User: What is the target?

Expert: It is a cupin domain protein from Eubacteriales, possibly a single domain of a longer chain.

User: Here are the sequences, with a 92-residue minibinder as the starting design.

Target: MYYVATLENSPWVKTPPPNERILRCLISPELDPTNHDIACGMTELQPGCTSDFRAHDEGEMFICIAGKGHVRVGDDMVEMHPISVVYVPKNTLHQIYSDMDDTFTLLWVLTPPFGGDRMVLEMAKQKDQ

Starting binder: DRRLERKLELLEQRMEEIAEELKEMVNSNLTAEEYEEVKEWILQYIGNFAFFIYFMAKEDGIDLSKLLKRFSKRFEAYGELLEEVDEKIAEQ

Backbone model:
């Protein structure tokens, strides 16, 4: 048994100002109950947009698949281009910055699950109503 | 450098576009609670733009004071928006 996520079958939401972005949940135990281990999603930032600056108790891996940008990790900035990968340990402040050129697209992988994946799924349910 | 200059022009455009969107919101008929929320958005945008400019100066080896002077009118527009929001809140 396995689970396949596509852009077409994955819930998504457009977040409000000031951290406008498209968040999409691809892999989650909430979408595939045989999965107990991991969450994966996608973030699209338009040029010049950012996420909030936050920490959480999940470790998070960011994979750049399109565009250019940076992942701020504490006081450092990690340049991202396709394919760049950075792992941010749990409880580490981080923020995503799109460069000014193109849409910056990252995959994010969370371990353990039930953080960002659940948040996106809950927001997507509200969007449908 | 043409790439750097293009990035700076795009950032100026982004700041300007957001300021126009915020001005439209401020001029709409919002509640006091909604105006307080817009105020928090303006403050967050200011912080995010300021940090992005600081980082560009640091990473690209640009004189920070030169960049701050370049963006000063853009930040002035956000200051004016904060004044307008405070006036709207006071009118409630």
């Amino acid at each position: 048994m396995y689970y396949v996520a596509t852009l077409e079958n994955s819930p998504w939401v457009k977040t409000p100002p000031p951290n406008e972005r498209i968040l999409r949940c691809l892999i989650s135990p909430e979408l595939d109950p045989t999965n107990h281990d991991i969450a994966c999603g996608m973030t699209e930032l338009q040029p010049g947009c950012t996420s909030d600056f936050r920490a959480h108790d999940e470790g998070e891996m960011f994979i750049c698949i399109a565009g250019k940008g940076h992942v701020r990790v504490g006081d450092d900035m990690v340049e991202m281009h396709p394919i760049s990968v950075v792992y941010v340990p749990k409880n580490t402040l981080h923020q995503i910055y799109s460069d000014m050129d193109d849409t910056f697209t990252l995959l994010w992988v969370l371990t353990p699950p039930f953080g960002g994946d659940r948040m996106v799924l809950e927001m997507a349910k509200q969007k449908d109503q | 450098d043409r790439r750097l200059e293009r990035k700076l022009e795009l950032l100026e455009q982004r700041m300007e576009e957001i300021a126009e969107e915020l001005k439209e919101m401020v001029n709409s008929n919002l509640t006091a609670e909604e105006y307080e929320e817009v105020k928090e958005w303006i403050l967050q945008y200011i912080g995010n733009f300021a940090f992005f400019i600081y980082f560009m100066a640091k990473e690209d080896g640009i004189d920070l004071s030169k960049l701050l002077k370049r963006f000063s009118k853009r930040f002035e527009a956000y200051g004016e928006l904060l004044e307008e929001v405070d006036e709207k809140i006071a009118e409630q």

Where is the site?

Expert: It spans target strands bearing His70, Arg72, Met77, Gln95 and Tyr97, and loops around Pro18, Gly48 and Met100. The starting binder has no reliable pose. All structures and affinity outcomes here are computed, with no experiment behind them.

User: How does the binder fare with Leu11Ile, Arg14Glu and Phe51Tyr?

Expert: The old residues have no dependable contacts to compare. Predicted affinity decreases, and the pose stays uncertain, leaving no structural explanation. The start remains the incumbent, the best design so far.

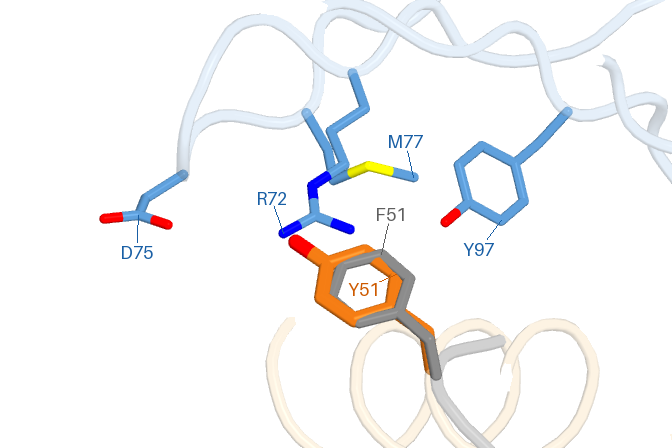
Phe51Tyr near target Arg72, Met77 and Tyr97, with the old side chain gray, the new one orange and target residues blue. Here and below, any dashes link polar atoms that lie close in one sampled model; the text follows the consensus of the predictions, so the two can differ.

User: What about Phe52Tyr and Phe55Ile, on helix 2?

Expert: Neither phenylalanine has a defined partner yet. Predicted affinity increases, and a credible pose appears. Binder Tyr52 lies against target Gly48, Thr50, Tyr97, Ser98 and Met100, hydrogen bonding to the backbone of Cys49 and Ser98. Binder Ile55 meets target Met77. The added hydroxyl plausibly anchors the ring, though the mutations share the credit. Both carry forward.

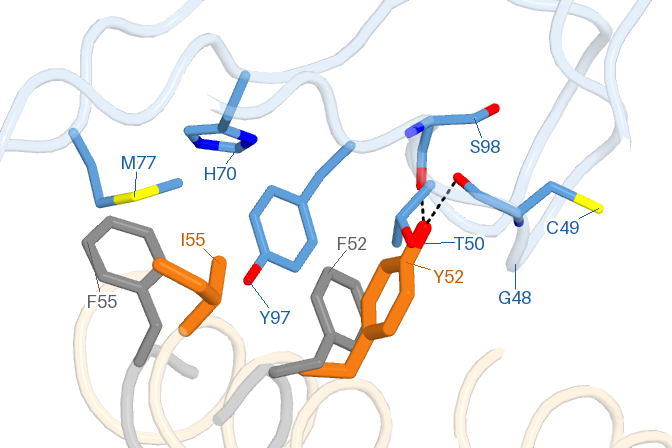
Phe52Tyr and Phe55Ile with target Cys49, Met77, Tyr97 and Ser98.

User: And Tyr45Arg with Phe51Tyr?

Expert: Binder Tyr45 touches target Pro18 and hydrogen bonds to Glu20, while binder Phe51 rests on target Arg72, Met77 and Tyr97. This pair decreases predicted affinity and leaves no trustworthy pose. Losing a ring against proline could be responsible, as could crowding from the new hydroxyl.

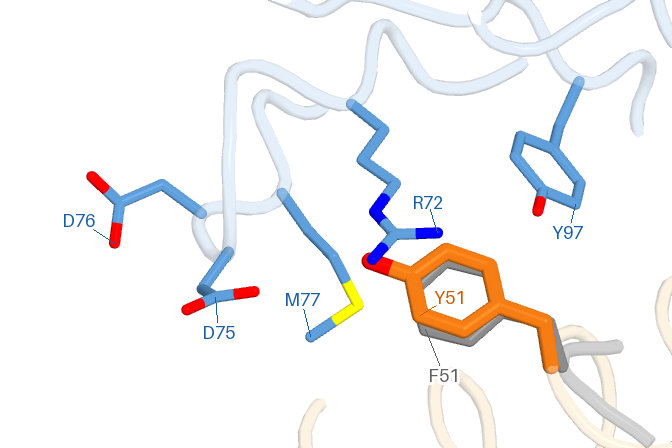
Phe51Tyr beside target Arg72, Met77 and Tyr97.

User: Binder Leu11, on helix 1, touches target Met100. What does Leu11Ala do?

Expert: Predicted affinity decreases, and the pose becomes uncertain. Alanine is probably too short to maintain that hydrophobic contact.

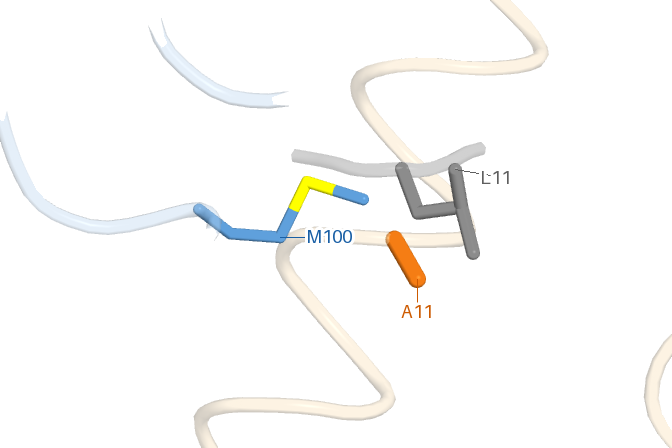
Leu11Ala next to target Met100.

User: Binder Trp41 sits against target Pro17 and Pro18. What happens with Trp41Phe?

Expert: The result is a decrease in predicted affinity, with no dependable pose. Prolines stack well on aromatic rings, and tryptophan's broader face likely covers this pair better than phenylalanine can.

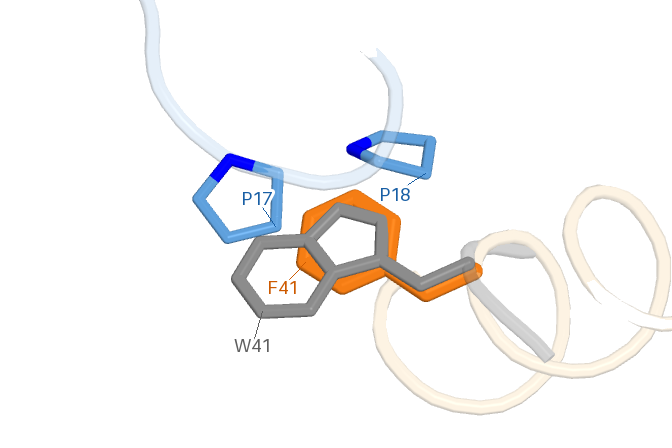
Trp41Phe beside target Pro17 and Pro18.

User: How about Leu11Asn, Ile55Phe and Glu59Ala together?

Expert: Binder Leu11 contacts target Met100, and binder Ile55 contacts target Met77. Binder Glu59 touches and hydrogen bonds to target His70, close to the like-charged Glu79. Predicted affinity decreases, and the placement is no longer reliable. A polar residue against methionine, a bulkier ring and a missing hydrogen bond are all possible causes.

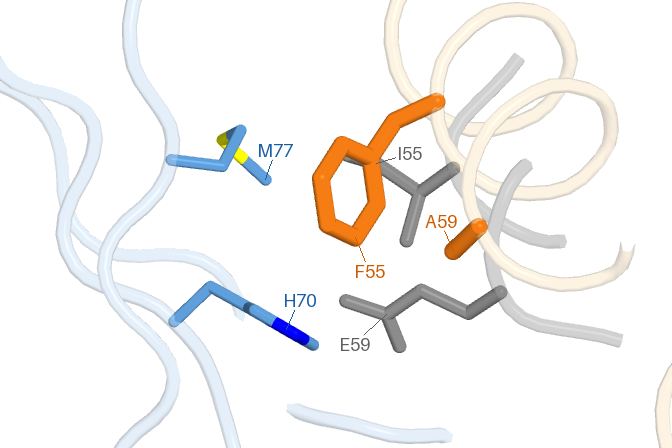
Ile55Phe and Glu59Ala near target His70 and Met77.

User: Binder Met56 has no lasting target contact. What does Met56Phe bring?

Expert: It increases predicted affinity. Binder Phe56 reaches target Met100, and aromatic rings pair well with methionine, which may explain the gain. Elsewhere, binder Lys7 forms a salt bridge with target Asp99 and binder Leu10 meets target Asp101. Binder Tyr54 picks up target Met77 as binder Phe51 loses it. This becomes the incumbent.

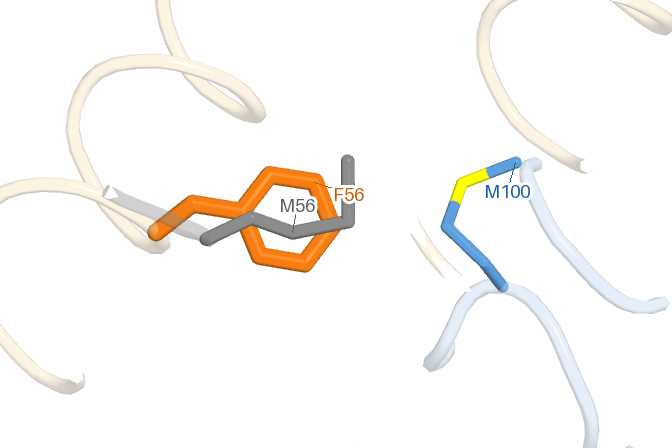
Met56Phe next to target Met100.

User: What follows from Leu11Phe, Trp41Phe and Phe56Val?

Expert: Binder Leu11 and Phe56 flank target Met100, and binder Trp41 covers the target's proline pair. Predicted affinity decreases sharply, and no convincing pose remains. Trp41Phe is already unfavorable alone, and reshaping the contacts around Met100 may add to the loss.

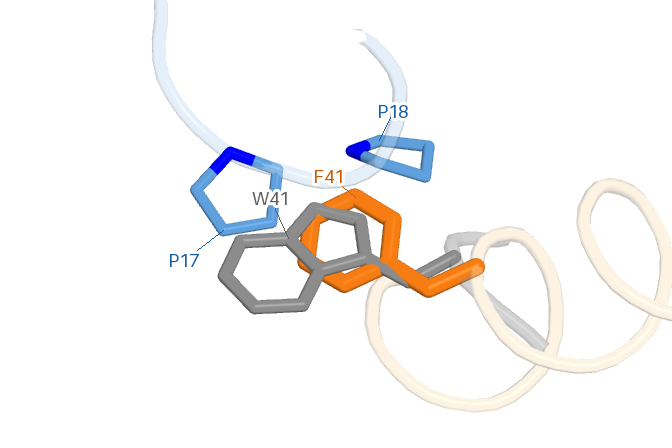
Trp41Phe against target Pro17 and Pro18.

User: And Tyr54Lys, Glu76Asp and Glu87Ala?

Expert: Binder Tyr54 leans on target Met77, while the two helix 3 glutamates have no steady partner. Here predicted affinity increases greatly. Binder Lys54 only grazes target Met77, binder Phe51 regains it, and helix 3 stays clear. Removing the tyrosine may let Phe51 settle, and lysine may suit the nearby target Asp75, but no mutation is isolated. All three enter the incumbent.

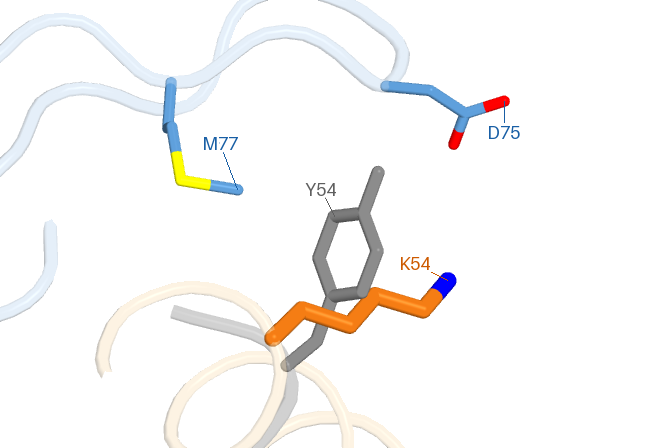
Tyr54Lys near target Asp75 and Met77.

User: What about Arg14Lys with Asn48Thr?

Expert: Binder Arg14 forms a salt bridge with target Glu20, hydrogen bonds to the Gly48 backbone and touches Gly48 and Met100. Binder Asn48 hydrogen bonds to target Thr50 and Gln95. Predicted affinity decreases. Lysine keeps those contacts except the salt bridge. Threonine gains a contact with target Tyr97 and keeps the Gln95 bond, but only packs against Thr50. Either lost polar link could account for the decline.

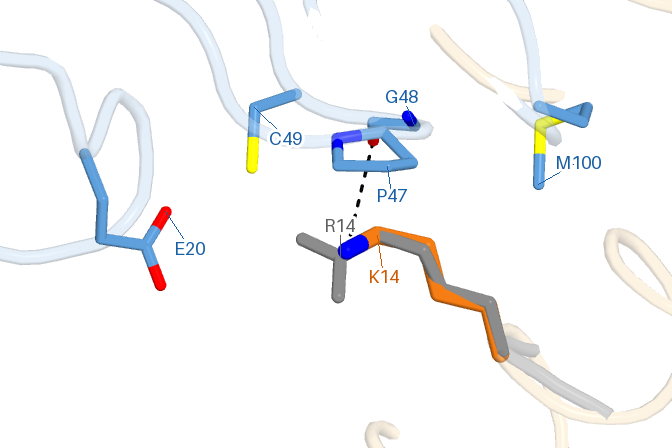
Arg14Lys with target Glu20, Gly48 and Met100.

User: How do Ile42Val, Gly47Glu and Phe75Ile fare?

Expert: Of these binder residues, only Gly47 reaches the target, brushing Tyr97. Together they decrease predicted affinity. Binder Glu47 gains a salt bridge with target Arg72, but binder Gln44 loses its hydrogen bond to target Asn19, and binder Ile55 leaves target Tyr97. The glutamate may displace the helix, or the other mutations may disturb the binder's own packing.

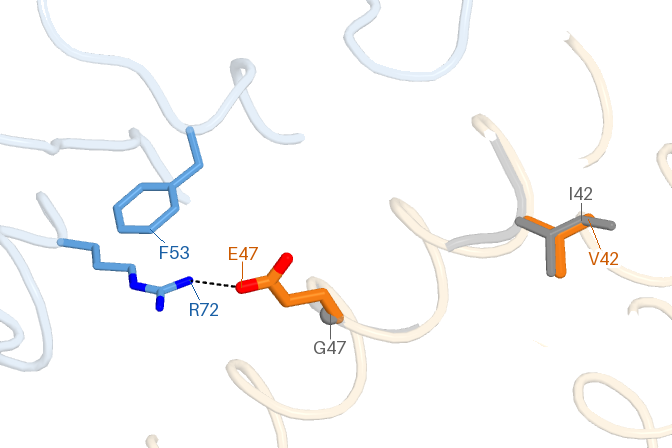
Gly47Glu and Ile42Val, with target Phe53 and Arg72.

User: What happens with Arg3Val, Ile55Thr and Glu59Trp?

Expert: Binder Arg3 lies near the like-charged target Lys68. Binder Ile55 spans target His70, Met77 and Tyr97, and binder Glu59 hydrogen bonds to that histidine. A large decrease in predicted affinity follows. Valine makes no stable contact, threonine retains only His70, and tryptophan lies on His70 and Met77 without the hydrogen bond. These losses, with binder Lys7 leaving target Met100, seem to outweigh any relief from charge repulsion.

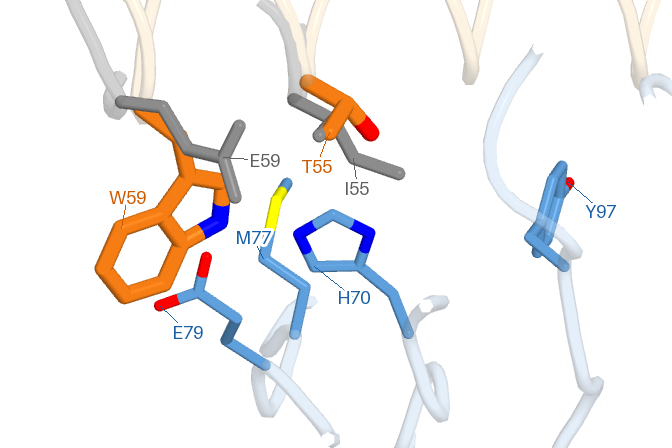
Glu59Trp and Ile55Thr among target His70, Met77, Glu79 and Tyr97.

User: And Arg14Ser with Phe51Tyr?

Expert: Binder Arg14 links target Glu20, Gly48 and Met100, while binder Phe51 covers target Arg72, Met77 and Tyr97. Predicted affinity decreases steeply, and the pose is unresolved. Serine lacks arginine's reach and charge. Phe51Tyr again accompanies a loss, but always with other mutations, so its share is unknown.

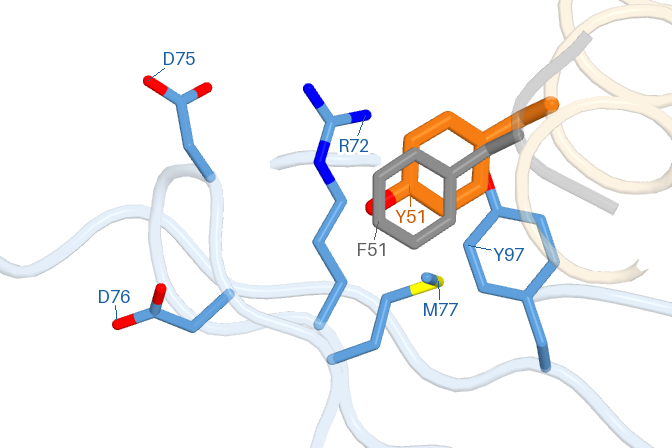
Phe51Tyr with target Arg72, Asp75, Met77 and Tyr97.

User: Binder Gln44 touches target Pro18 and hydrogen bonds to Asn19. What does Gln44Trp do?

Expert: It causes a large decrease in predicted affinity. Tryptophan contacts both residues without the hydrogen bond, and farther along the helix binder Lys58 leaves target Met77. The bulky ring probably fits this polar spot poorly and shifts the helix.

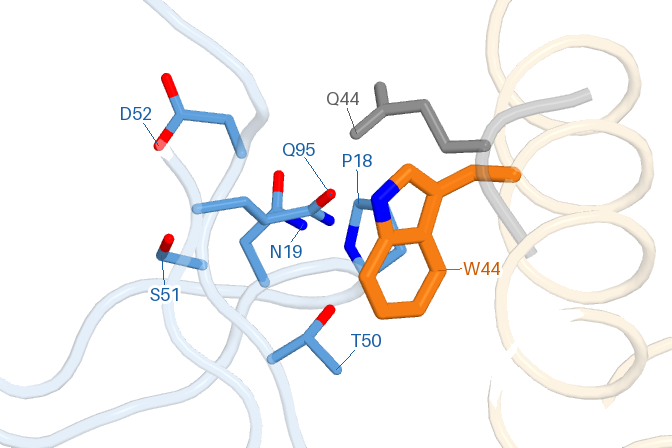
Gln44Trp near target Pro18, Asn19, Thr50 and Gln95.

User: Binder Lys54 just skims target Met77. What about Lys54Glu?

Expert: Predicted affinity decreases. Glutamate skims Met77 too, and binder Lys7 adds a contact with target Asp101, so the contacts don't explain it. One possibility is that negative charge is unwelcome near target Asp75.

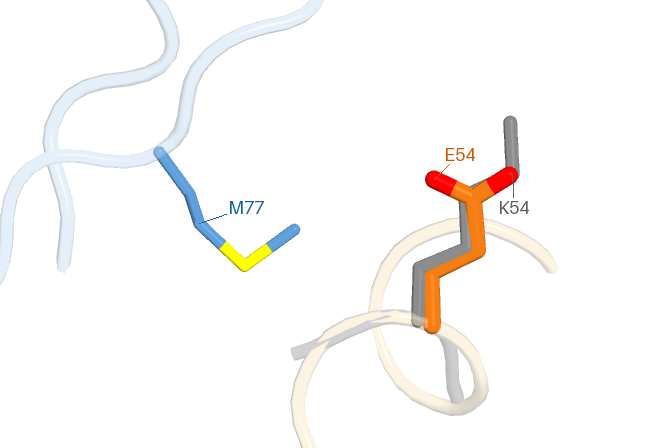
Lys54Glu beside target Met77.

User: How do Tyr45Glu and Phe51Gln compare with the incumbent?

Expert: Binder Tyr45 rests on target Pro18, and binder Phe51 on target Arg72, Met77 and Tyr97. With both replaced, predicted affinity decreases markedly. Glutamate hardly reaches Pro18, and glutamine keeps only Tyr97. Binder Gln44, Ile55 and Lys58 also lose packing, suggesting that one or both rings help seat the whole helix.

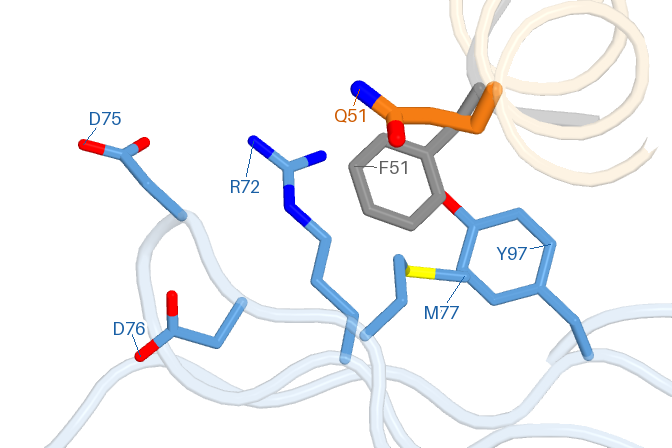
Phe51Gln near target Arg72, Met77 and Tyr97.

User: What about Val26Ile, Ala50Lys and Gln92Asn?

Expert: None of these binder positions has a persistent target contact. Predicted affinity is essentially unchanged. The replacements also stay clear, and binder Gln44 loses its hydrogen bond to target Asn19, suggesting that this bond alone matters little. The incumbent stays.

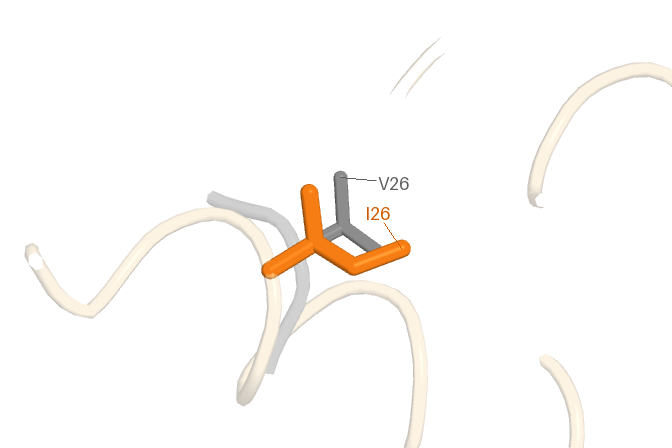
Val26Ile, with no target residue close enough to draw.

User: Binder Lys58 lies against target Met77. And Lys58Arg?

Expert: Predicted affinity holds about level. Arginine keeps the contact, presumably because both side chains offer a long hydrocarbon stem. The incumbent keeps lysine.

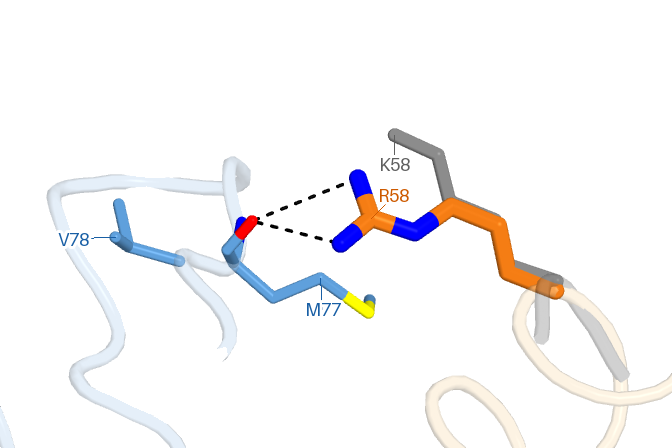
Lys58Arg beside target Met77 and Val78.

User: Which design is best overall?

Expert: The one carrying Phe52Tyr, Tyr54Lys, Phe55Ile, Met56Phe, Glu76Asp and Glu87Ala. Its modelled interface is confident, and its predicted affinity is far above the start's.

Final binder: DRRLERKLELLEQRMEEIAEELKEMVNSNLTAEEYEEVKEWILQYIGNFAFYIKIFAKEDGIDLSKLLKRFSKRFDAYGELLEEVDAKIAEQ

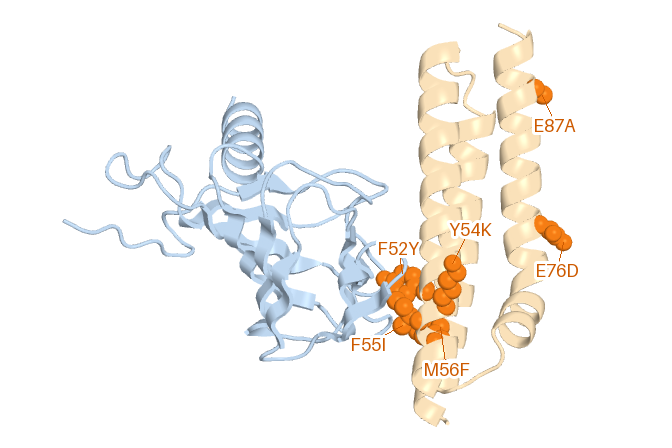
The final complex, with the target pale blue, the binder pale orange and side chains that differ from the start as orange spheres.

User: What does this target want from a binder?

Expert: The predictions favor hydrophobic coverage along helix 2, supported by helix 1. Binder Trp41 and Tyr45 supply rings for the target's proline loop. Binder Phe51 and Ile55 cover target Met77 and Tyr97, while binder Leu11 and Phe56 surround target Met100.

The favored polar partners are binder Tyr52 for the target backbone at Cys49 and Ser98, binder Arg14 for target Glu20, binder Asn48 for target Thr50 and Gln95, and binder Glu59 for target His70. Binder Lys7 pairs with target Asp99, and binder position 58 accepts lysine or arginine.

Single mutations argue against alanine at binder position 11, a smaller ring at 41, tryptophan in place of glutamine at 44, and glutamate in place of lysine at 54. Less certainly, since the evidence comes from combined mutations, the predictions also disfavor replacing binder Arg14, enlarging Gly47, or putting more polar side chains at 45, 51 and 55.